Client: The target is a type II toxin-antitoxin system YafQ family toxin from Actinomycetota, possibly just one domain: MVLAPEPTPRFRRDVKALRKKHVDLAPLREVIDLIVADTDQARDELVRHHGMHRLRGQWEASNECHVANAGDWLLIWTTTQTQAILQRTGGHDDLFGH

The starting antibody Fv is: VH: QVQLQQSGAELARPGASVKLSCKASGYTSKKYSTNWVKQRTGQGLEWIGEINLYYKVAYYNEKFKGKATLTADKSSSTAYMQLSSLTSEDSAVYFCTRSNYKSSSDGQYFYYWGQGTLVTVSA VL: QAVVTQESALTTSPGETVTLTCRSSTGAVGDEHDANWVQEKPDHLFTGLIGGTNKRFPGVPARFSGSLIGDKAALTITGAQTEDEAIYFCALIDLFINVFGGGTKLTVL

Predicted starting complex, target first:
């Protein structure tokens, strides 16, 4: 069942920052398509090729993956029955630092 | 070289539905989406939505949610758009066009275009 | 949702330089935006010209260039030719939504 993507206001600001740095957003869109597709094949690709895993602590209901094959680019999201709530994207220090 | 072949003209009554098709020939990859665009006579373009043929994931212009439904058949490289509850406002030429994933560096969002499908809704 | 605005019509002459603009209702068009330009010639003949704000699509003549000018995206035709008479649409690309402008009819006399 296909999920509806729901970007948070903070996610929108994260993407704007990436665009200002002229980051190619194609890898981000591909990962989002995998999340939204919500199939066993898409989940397997997220786990195997993007390191998808559950977060802990304050992010306990959220998932994290790597957006590209290399580099420091993460995506954080949670899901409902009908939505993929896109929470944050960017480098590790940006997402978890002060 | 990619070519986009659209289905033929449609004549429909108000309240009916029509299903338009857009078949891609040539290379198809999971990086590409098929976009649907509406053009009323003497007016600009309206983006309706896009669908990825591989994952069958669709994104819609809010204006067209409930009006348009995008589907795809990966094995035939064909995208479909169903327009429901037709009114005279739906009379237009509808185009499919192919894009890459959204990226400022790739630059090929609306590179290949279909020939258009005329939809006429008349009482 | 953003409204994208273009000049409704412009007139130029062969050999002249003409600039078409594209603005967003949500604010300035800048480095964080992605603009595409598309040409429509008679009988619904659409051709992509520019993507990524300033990148020509393969096969597009060098007289077409894209840029940012002030708070707008711009398409410049340097040395317009009679075959450049057409309607030019810009589109602003967002992650999930694309928005087309109303189009500029360019007349080359």
């Amino acid at each position: 069942m296909v999920l509806a993507p729901e970007p948070t206001p903070r996610f929108r600001r994260d993407v704007k920052a990436l665009r200002k740095k002229h980051v190619d957003l194609a890898p981000l869109r591909e990962v989002i398509d995998l999340i939204v597709a919500d199939t066993d094949q898409a989940r397997d690709e997220l786990v195997r090729h993007h390191g998808m895993h559950r977060l802990r602590g304050q992010w306990e209901a959220s998932n994290e993956c790597h957006v590209a094959n290399a580099g420091d680019w993460l995506l954080i999201w949670t899901t409902t029955q009908t939505q993929a709530i896109l929470q944050r994207t960017g480098g590790h220090d940006d997402l978890f630092g002060h | 070289q990619v070519q986009l072949q659209q289905s033929g003209a449609e004549l429909a009554r108000p309240g009916a539905s029509v299903k338009l098709s857009c078949k891609a020939s040539g290379y198809t990859s999971k990086k590409y989406s098929t976009n649907w665009v509406k053009q009323r006579t003497g007016q600009g373009l309206e983006w309706i939505g896009e669908i990825n043929l591989y994952y069958k994931v669709a994104y819609y212009n809010e204006k067209f949610k409930g009006k348009a439904t995008l589907t795809a058949d990966k094995s035939s490289s064909t995208a479909y758009m169903q327009l429901s509850s037709l009114t005279s406002e739906d009379s237009a030429v509808y185009f499919c066009t192919r894009s890459n994933y959204k990226s400022s560096s790739d630059g090929q969002y609306f590179y290949y275009w279909g020939q258009g499908t005329l939809v006429t809704v008349s009482a | 949702q953003a409204v994208v605005t273009q000049e409704s019509a412009l007139t130029t002459s062969p050999g002249e330089t003409v600039t078409l603009t594209c603005r967003s209702s949500t604010g300035a068009v800048g480095d964080e935006h992605d603009a595409n330009w598309v040409q429509e010639k008679p009988d619904h003949l659409f051709t992509g010209l520019i993507g990524g704000t300033n990148k020509r699509f393969p096969g597009v003549p060098a007289r077409f260039s894209g840029s940012l000018i002030g708070d707008k995206a711009a398409l410049t035709i340097t040395g317009a030719q009679t075959e450049d008479e057409a309607i030019y649409f810009c589109a602003l690309i967002d992650l999930f939504i694309n928005v087309f402008g109303g189009g500029t009819k360019l007349t080359v006399l």

Consultant: Every structure and binding change here comes from computer prediction, not measurement.

Client: What does H:Y59E do?

Consultant: It is disfavored by the calculation. In CDR-H2, H:Tyr59 lies against Pro5 and Arg29 and hydrogen-bonds to Asp33 (H: and L: mark the heavy and light chains, each numbered sequentially; unprefixed residues are the target's). Glutamate only grazes Pro5 and Arg29 and loses the bond, which probably explains the drop. The starting design remains the template, our best so far.

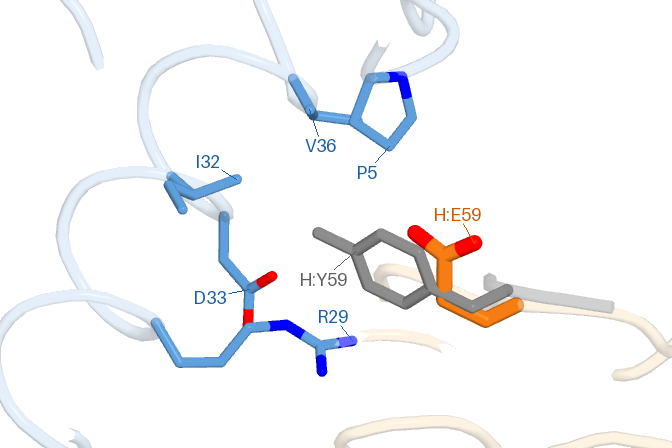
H:Y59E near Pro5, Arg29 and Asp33, with the old side chain gray, the new one orange and target residues blue. Only one of the repeated predictions is pictured each time, with dashes for its possible hydrogen bonds; the text follows the consensus of the predictions, so the two can differ.

Client: And H:V57A with L:G30A?

Consultant: This is a better predicted binder and becomes the template. In CDR-H2, H:Val57 touches Val36 and Ala37, whereas alanine sits against Asp33 and Val36. Position L:30, in CDR-L1, has no lasting contact either way. H:Tyr55 gains Asp33, H:Tyr59 gains Val36 and L:Asp34 forms a salt bridge with Arg19, while L:Glu32 and L:Leu95 lose some contacts. A smaller side chain may let CDR-H2 settle against the helix, but neither substitution can be credited separately.

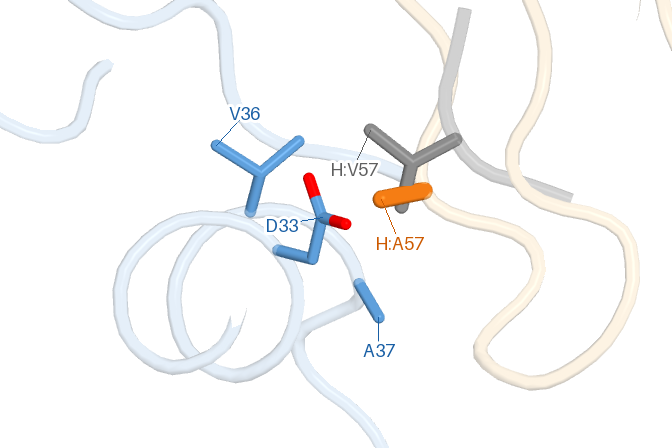
H:V57A beside Asp33, Val36 and Ala37.

Client: What about H:S103R?

Consultant: It is predicted to be tolerated, without gain, so the template stays. This CDR-H3 serine only brushes Asp24 and Ala26. Arginine brings its positive charge near Arg29, at no evident cost.

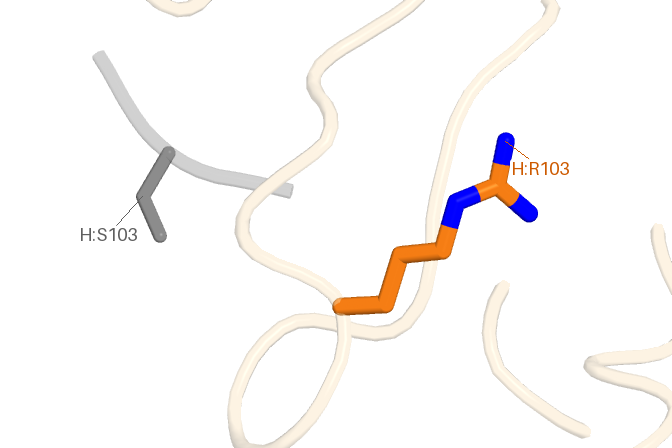
H:S103R, with the old binder overlaid on the new pose and no target residue close enough to draw.

Client: How do H:Y55D and L:F96I fare together?

Consultant: They are predicted to be severely damaging. In the template, CDR-H2's H:Tyr55 hydrogen-bonds to Glu30 and rests on Glu30, Asp33 and Leu34. CDR-L3's L:Phe96 nestles among Pro5, Pro7, Arg29, Ile32 and Leu86. The variant cannot be placed reliably, so its contacts are unknown. Losing both rings and putting aspartate near an acidic patch are plausible causes.

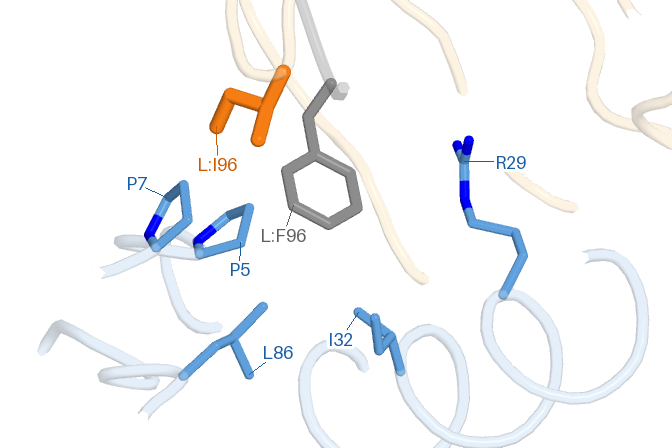
L:F96I, overlaid on the earlier design's pose, among Pro5, Pro7, Arg29, Ile32 and Leu86.

Client: And H:N52H with L:D94Q?

Consultant: That gives a poorer predicted binder. In CDR-H2, H:Asn52 hydrogen-bonds to Asp33, which histidine hardly reaches. In CDR-L3, L:Asp94 forms a salt bridge with Arg12, while neutral glutamine merely skims Arg19 and Arg29. The binder shifts, making some new contacts but pulling H:Tyr55 off Glu30 and Asp33. Either lost polar link could be responsible.

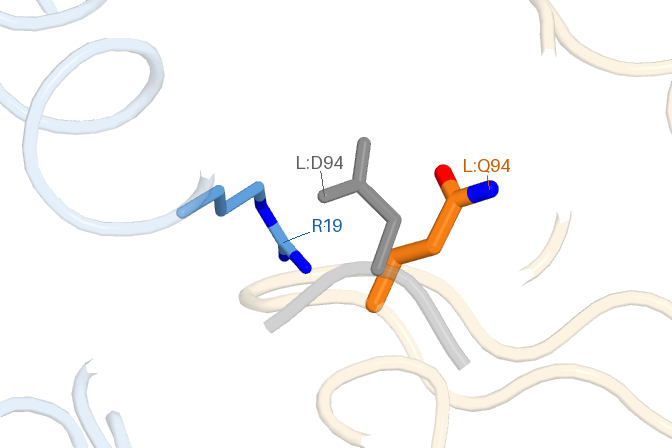
L:D94Q near Arg19, with the old binder overlaid on the new pose.

Client: What happens with H:S103T and L:E32D?

Consultant: The prediction is essentially unchanged, and so is the template. Threonine, like serine, scarcely meets Asp24. In CDR-L1, L:Glu32 touches Lys16 and Arg19, forming a salt bridge with Lys16. The shorter aspartate gives up Lys16 but stays against Arg19 with a backbone hydrogen bond, perhaps an even trade. L:Phe96 also loses Arg29.

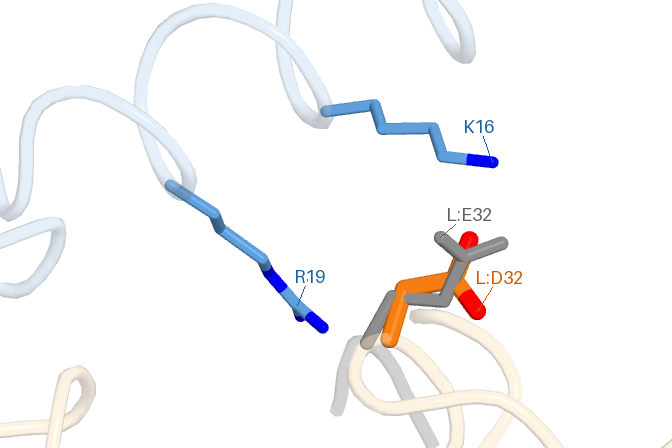
L:E32D beside Lys16 and Arg19.

Client: What does the step with H:Y55K and H:S105N show?

Consultant: The calculation strongly disfavors it. Lysine keeps contact with Asp33 but loses tyrosine's hold on Glu30 and Leu34, and the binder moves. In CDR-H3, asparagine rests on Asp24, which serine only brushed. I suspect the missing ring, since a positive charge looks suited to this acidic patch, but the pairing leaves that uncertain.

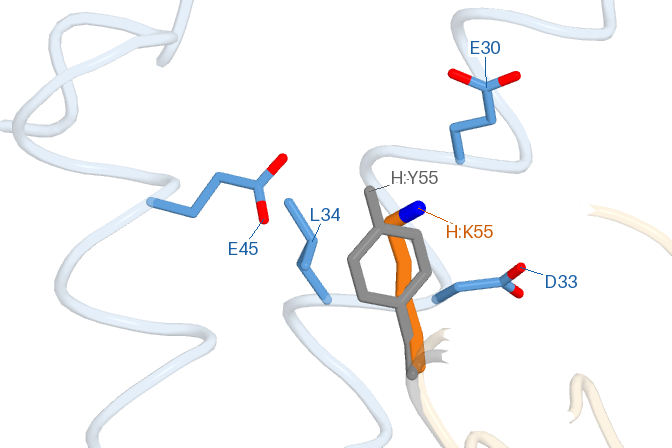
H:Y55K with Glu30, Asp33, Leu34 and Glu45.

Client: How about H:Y59N with L:L95F?

Consultant: This is a much poorer predicted binder. Asparagine retains only a faint touch on Pro5, losing Arg29, Val36 and the Asp33 bond. In CDR-L3, L:Leu95 lies on Pro7, Arg12 and Val15, whereas phenylalanine reaches Phe11, Val15, Leu28 and Ile32. H:Ala57 also leaves Val36. The new hydrophobic contacts apparently cannot offset the losses, though phenylalanine's own effect is unknown.

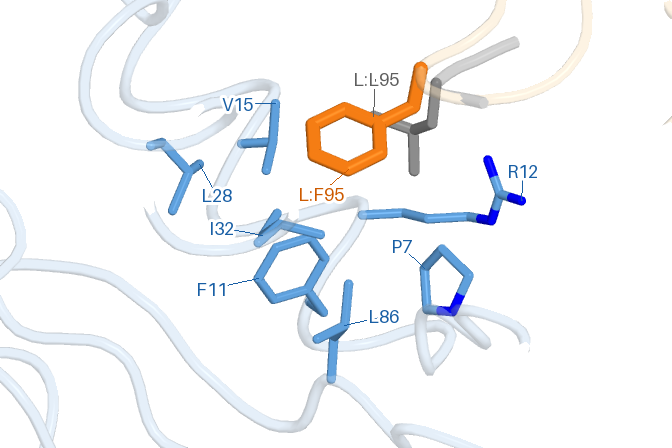
L:L95F among Pro7, Phe11, Arg12, Val15, Leu28 and Ile32.

Client: And H:A58I with H:S103K?

Consultant: The pair is predicted to be very damaging. In CDR-H2, H:Ala58 just grazes Val2 and Val36, while isoleucine presses on Val2. Lysine at H:103 finds no stable partner, and L:Glu32 gains a backbone hydrogen bond to Arg19. These contacts don't explain so large a drop.

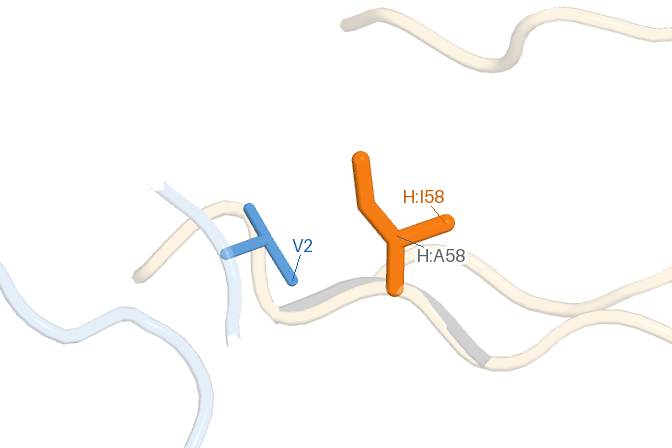
H:A58I beside Val2.

Client: What does L:D34E change?

Consultant: It is predicted to be neutral, so the template stands. Both acids form a salt bridge from CDR-L1 to Arg19, suggesting that either length serves. L:Glu32 loses its packing against Lys16 without apparent penalty.

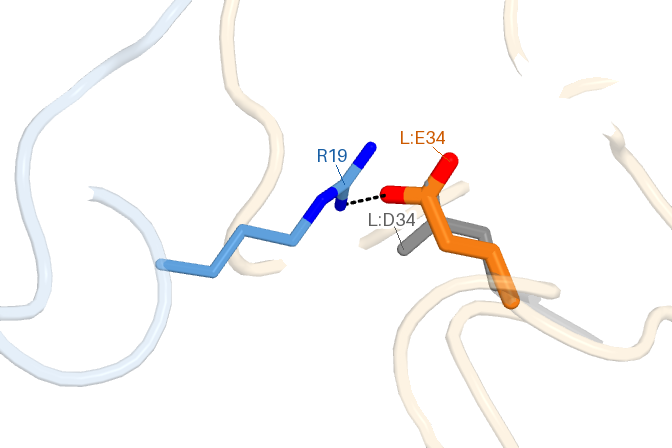
L:D34E beside Arg19.

Client: What about H:Y59F?

Consultant: It is heavily disfavored by the calculation. Phenylalanine still lies against Pro5 and Arg29, but without the hydroxyl it cannot hydrogen-bond to Asp33, and the Val36 contact goes too. The ring alone appears insufficient.

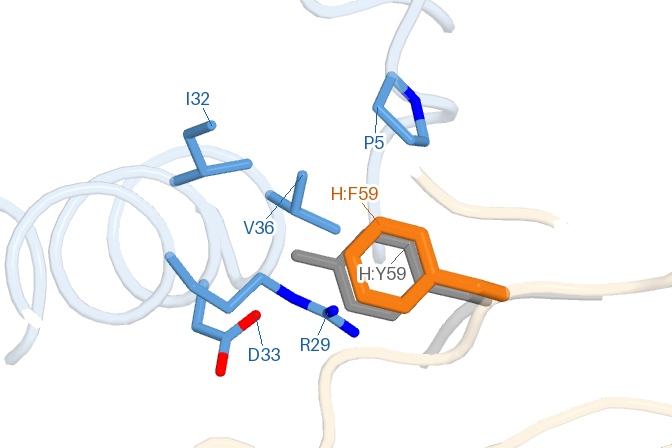
H:Y59F with Pro5, Arg29, Asp33 and Val36.

Client: And H:Y59Q?

Consultant: Glutamine makes a far poorer predicted binder. Although it can donate hydrogen bonds, it misses Asp33 and barely reaches Arg29. The binder shifts, with L:Phe96 leaving Pro5 and L:Leu95 meeting Phe11. This position seems to need both tyrosine's ring and the hydroxyl it holds in place.

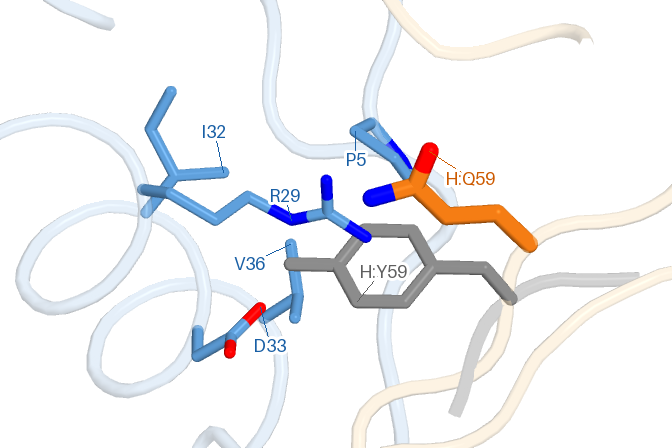
H:Y59Q with Pro5, Arg29, Asp33 and Val36.

Client: How does H:K31R fare?

Consultant: It is predicted to be advantageous and joins the template. Lysine and arginine both form a salt bridge from CDR-H1 to Glu30. With arginine, H:Ala58 also settles onto Val2 and H:Ser104 onto Leu25. Its broader charged tip may seat the heavy chain more snugly.

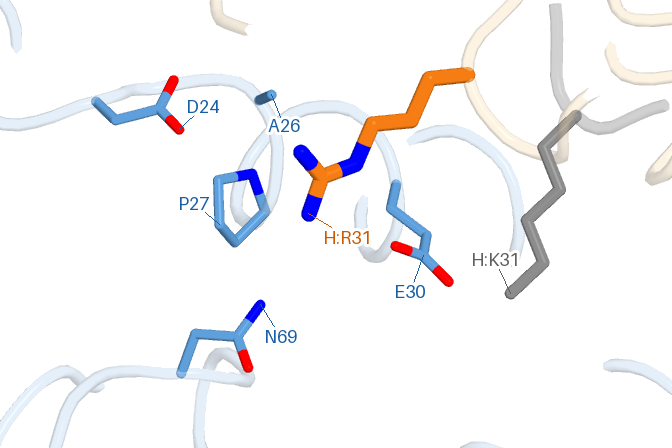
H:K31R with Asp24, Ala26, Pro27, Glu30 and Asn69.

Client: What about H:S103K alone?

Consultant: The calculation is indifferent, and the template stays. Serine now rests against Asp24; lysine only skims it, forming no salt bridge, and H:Ser104 loses its packing on Leu25. Position H:103 seems to contribute little.

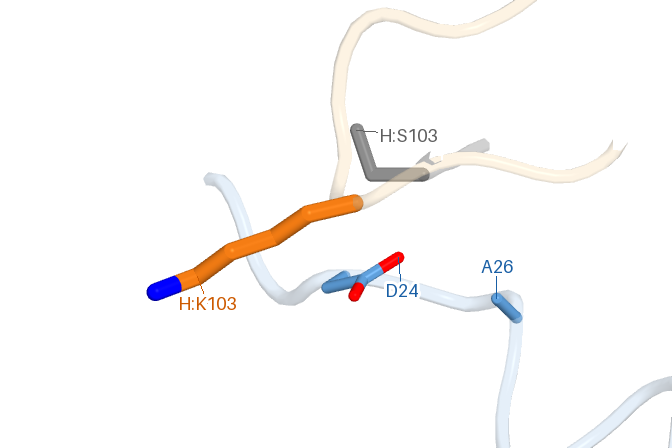
H:S103K near Asp24 and Ala26.

Client: And H:N52Y with H:Y101R?

Consultant: Together they are strongly disfavored by the calculation. Tyrosine at H:52 touches Asp33 but loses asparagine's hydrogen bond. In CDR-H3, H:Tyr101 has no persistent contact in this template; arginine forms a salt bridge with Asp33 but lies against the like-charged Arg29. Meanwhile H:Tyr55 loses Asp33, H:Tyr59 loses Arg29, and the bridge from L:Asp34 to Arg19 breaks. Crowding, repulsion or both may be responsible.

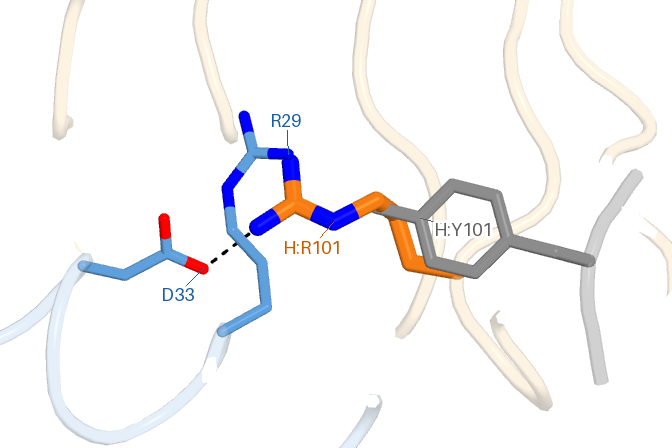
H:Y101R near Arg29 and Asp33, with the old binder overlaid on the new pose.

Client: What happens when H:N52Y is paired with H:S104E?

Consultant: That is predicted to be highly damaging. The binder shifts: H:Tyr52 meets His22 instead of Asp33, and H:Tyr55 leaves Glu30 and Asp33, though L:Leu95 gains Phe11 and Val15. In CDR-H3, H:Ser104 hydrogen-bonds to Asp24 and the Leu25 backbone. Glutamate, a poor donor that Asp24 would likely repel, holds neither. Either substitution could drive the loss.

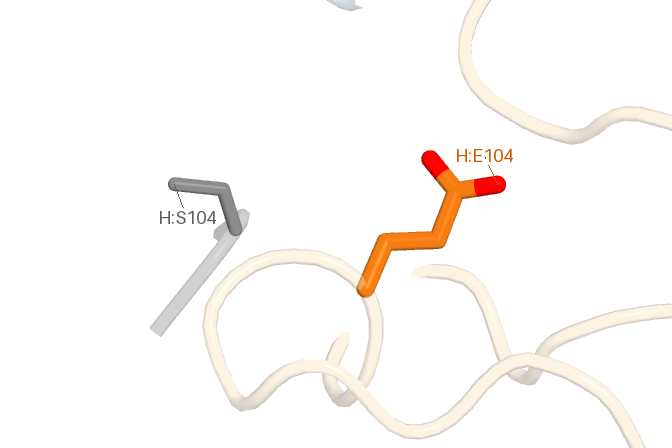
H:S104E, with the old binder overlaid on the new pose and no target residue close enough to draw.

Client: And H:A58I alone?

Consultant: It yields a much poorer predicted binder. Both side chains touch Val2, and H:Ser104 loses its packing on Leu25, too little to explain the outcome. The branched side chain may disturb CDR-H2. Since H:S103K alone is tolerated, isoleucine probably accounts for their joint result too, although the template differs.

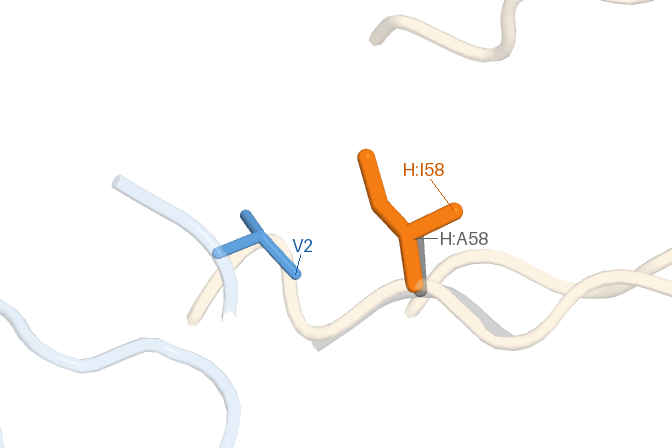
H:A58I against Val2.

Client: Which design is best overall?

Consultant: The template carrying H:V57A, L:G30A and H:K31R, a better predicted binder than the start, with a confidently modelled interface: VH: QVQLQQSGAELARPGASVKLSCKASGYTSKRYSTNWVKQRTGQGLEWIGEINLYYKAAYYNEKFKGKATLTADKSSSTAYMQLSSLTSEDSAVYFCTRSNYKSSSDGQYFYYWGQGTLVTVSA VL: QAVVTQESALTTSPGETVTLTCRSSTGAVADEHDANWVQEKPDHLFTGLIGGTNKRFPGVPARFSGSLIGDKAALTITGAQTEDEAIYFCALIDLFINVFGGGTKLTVL

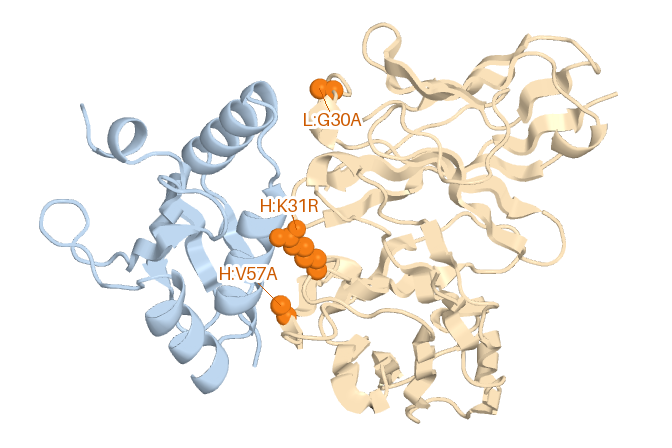
The whole final complex, target pale blue and binder pale orange, with side chains that differ from the start as orange spheres.

Client: What does this target want from a binder?

Consultant: The predictions favor a close fit along the helix bearing Arg29, Glu30 and Asp33. The clearest preferences are tyrosine at H:59, packing on the target while bonding to Asp33, arginine over lysine at H:31 opposite Glu30, and alanine over isoleucine at H:58. Alanine at H:57 is favored together with L:Ala30.

Paired substitutions suggest, less firmly, keeping the rings of H:Tyr55 on the helix and L:Phe96 among Pro5, Pro7, Ile32 and Leu86, plus the small hydrogen-bond donors H:Asn52 and H:Ser104. Acids meet the target's basic residues: H:Glu50 at Arg29, L:Asp94 at Arg12, L:Glu32 at Lys16 and either acid at L:34 at Arg19. Position H:103 is permissive.

The calculation argues against replacing H:Tyr59, adding bulk at H:58, or trading the hydrogen bonds to Asp33 for mere contact.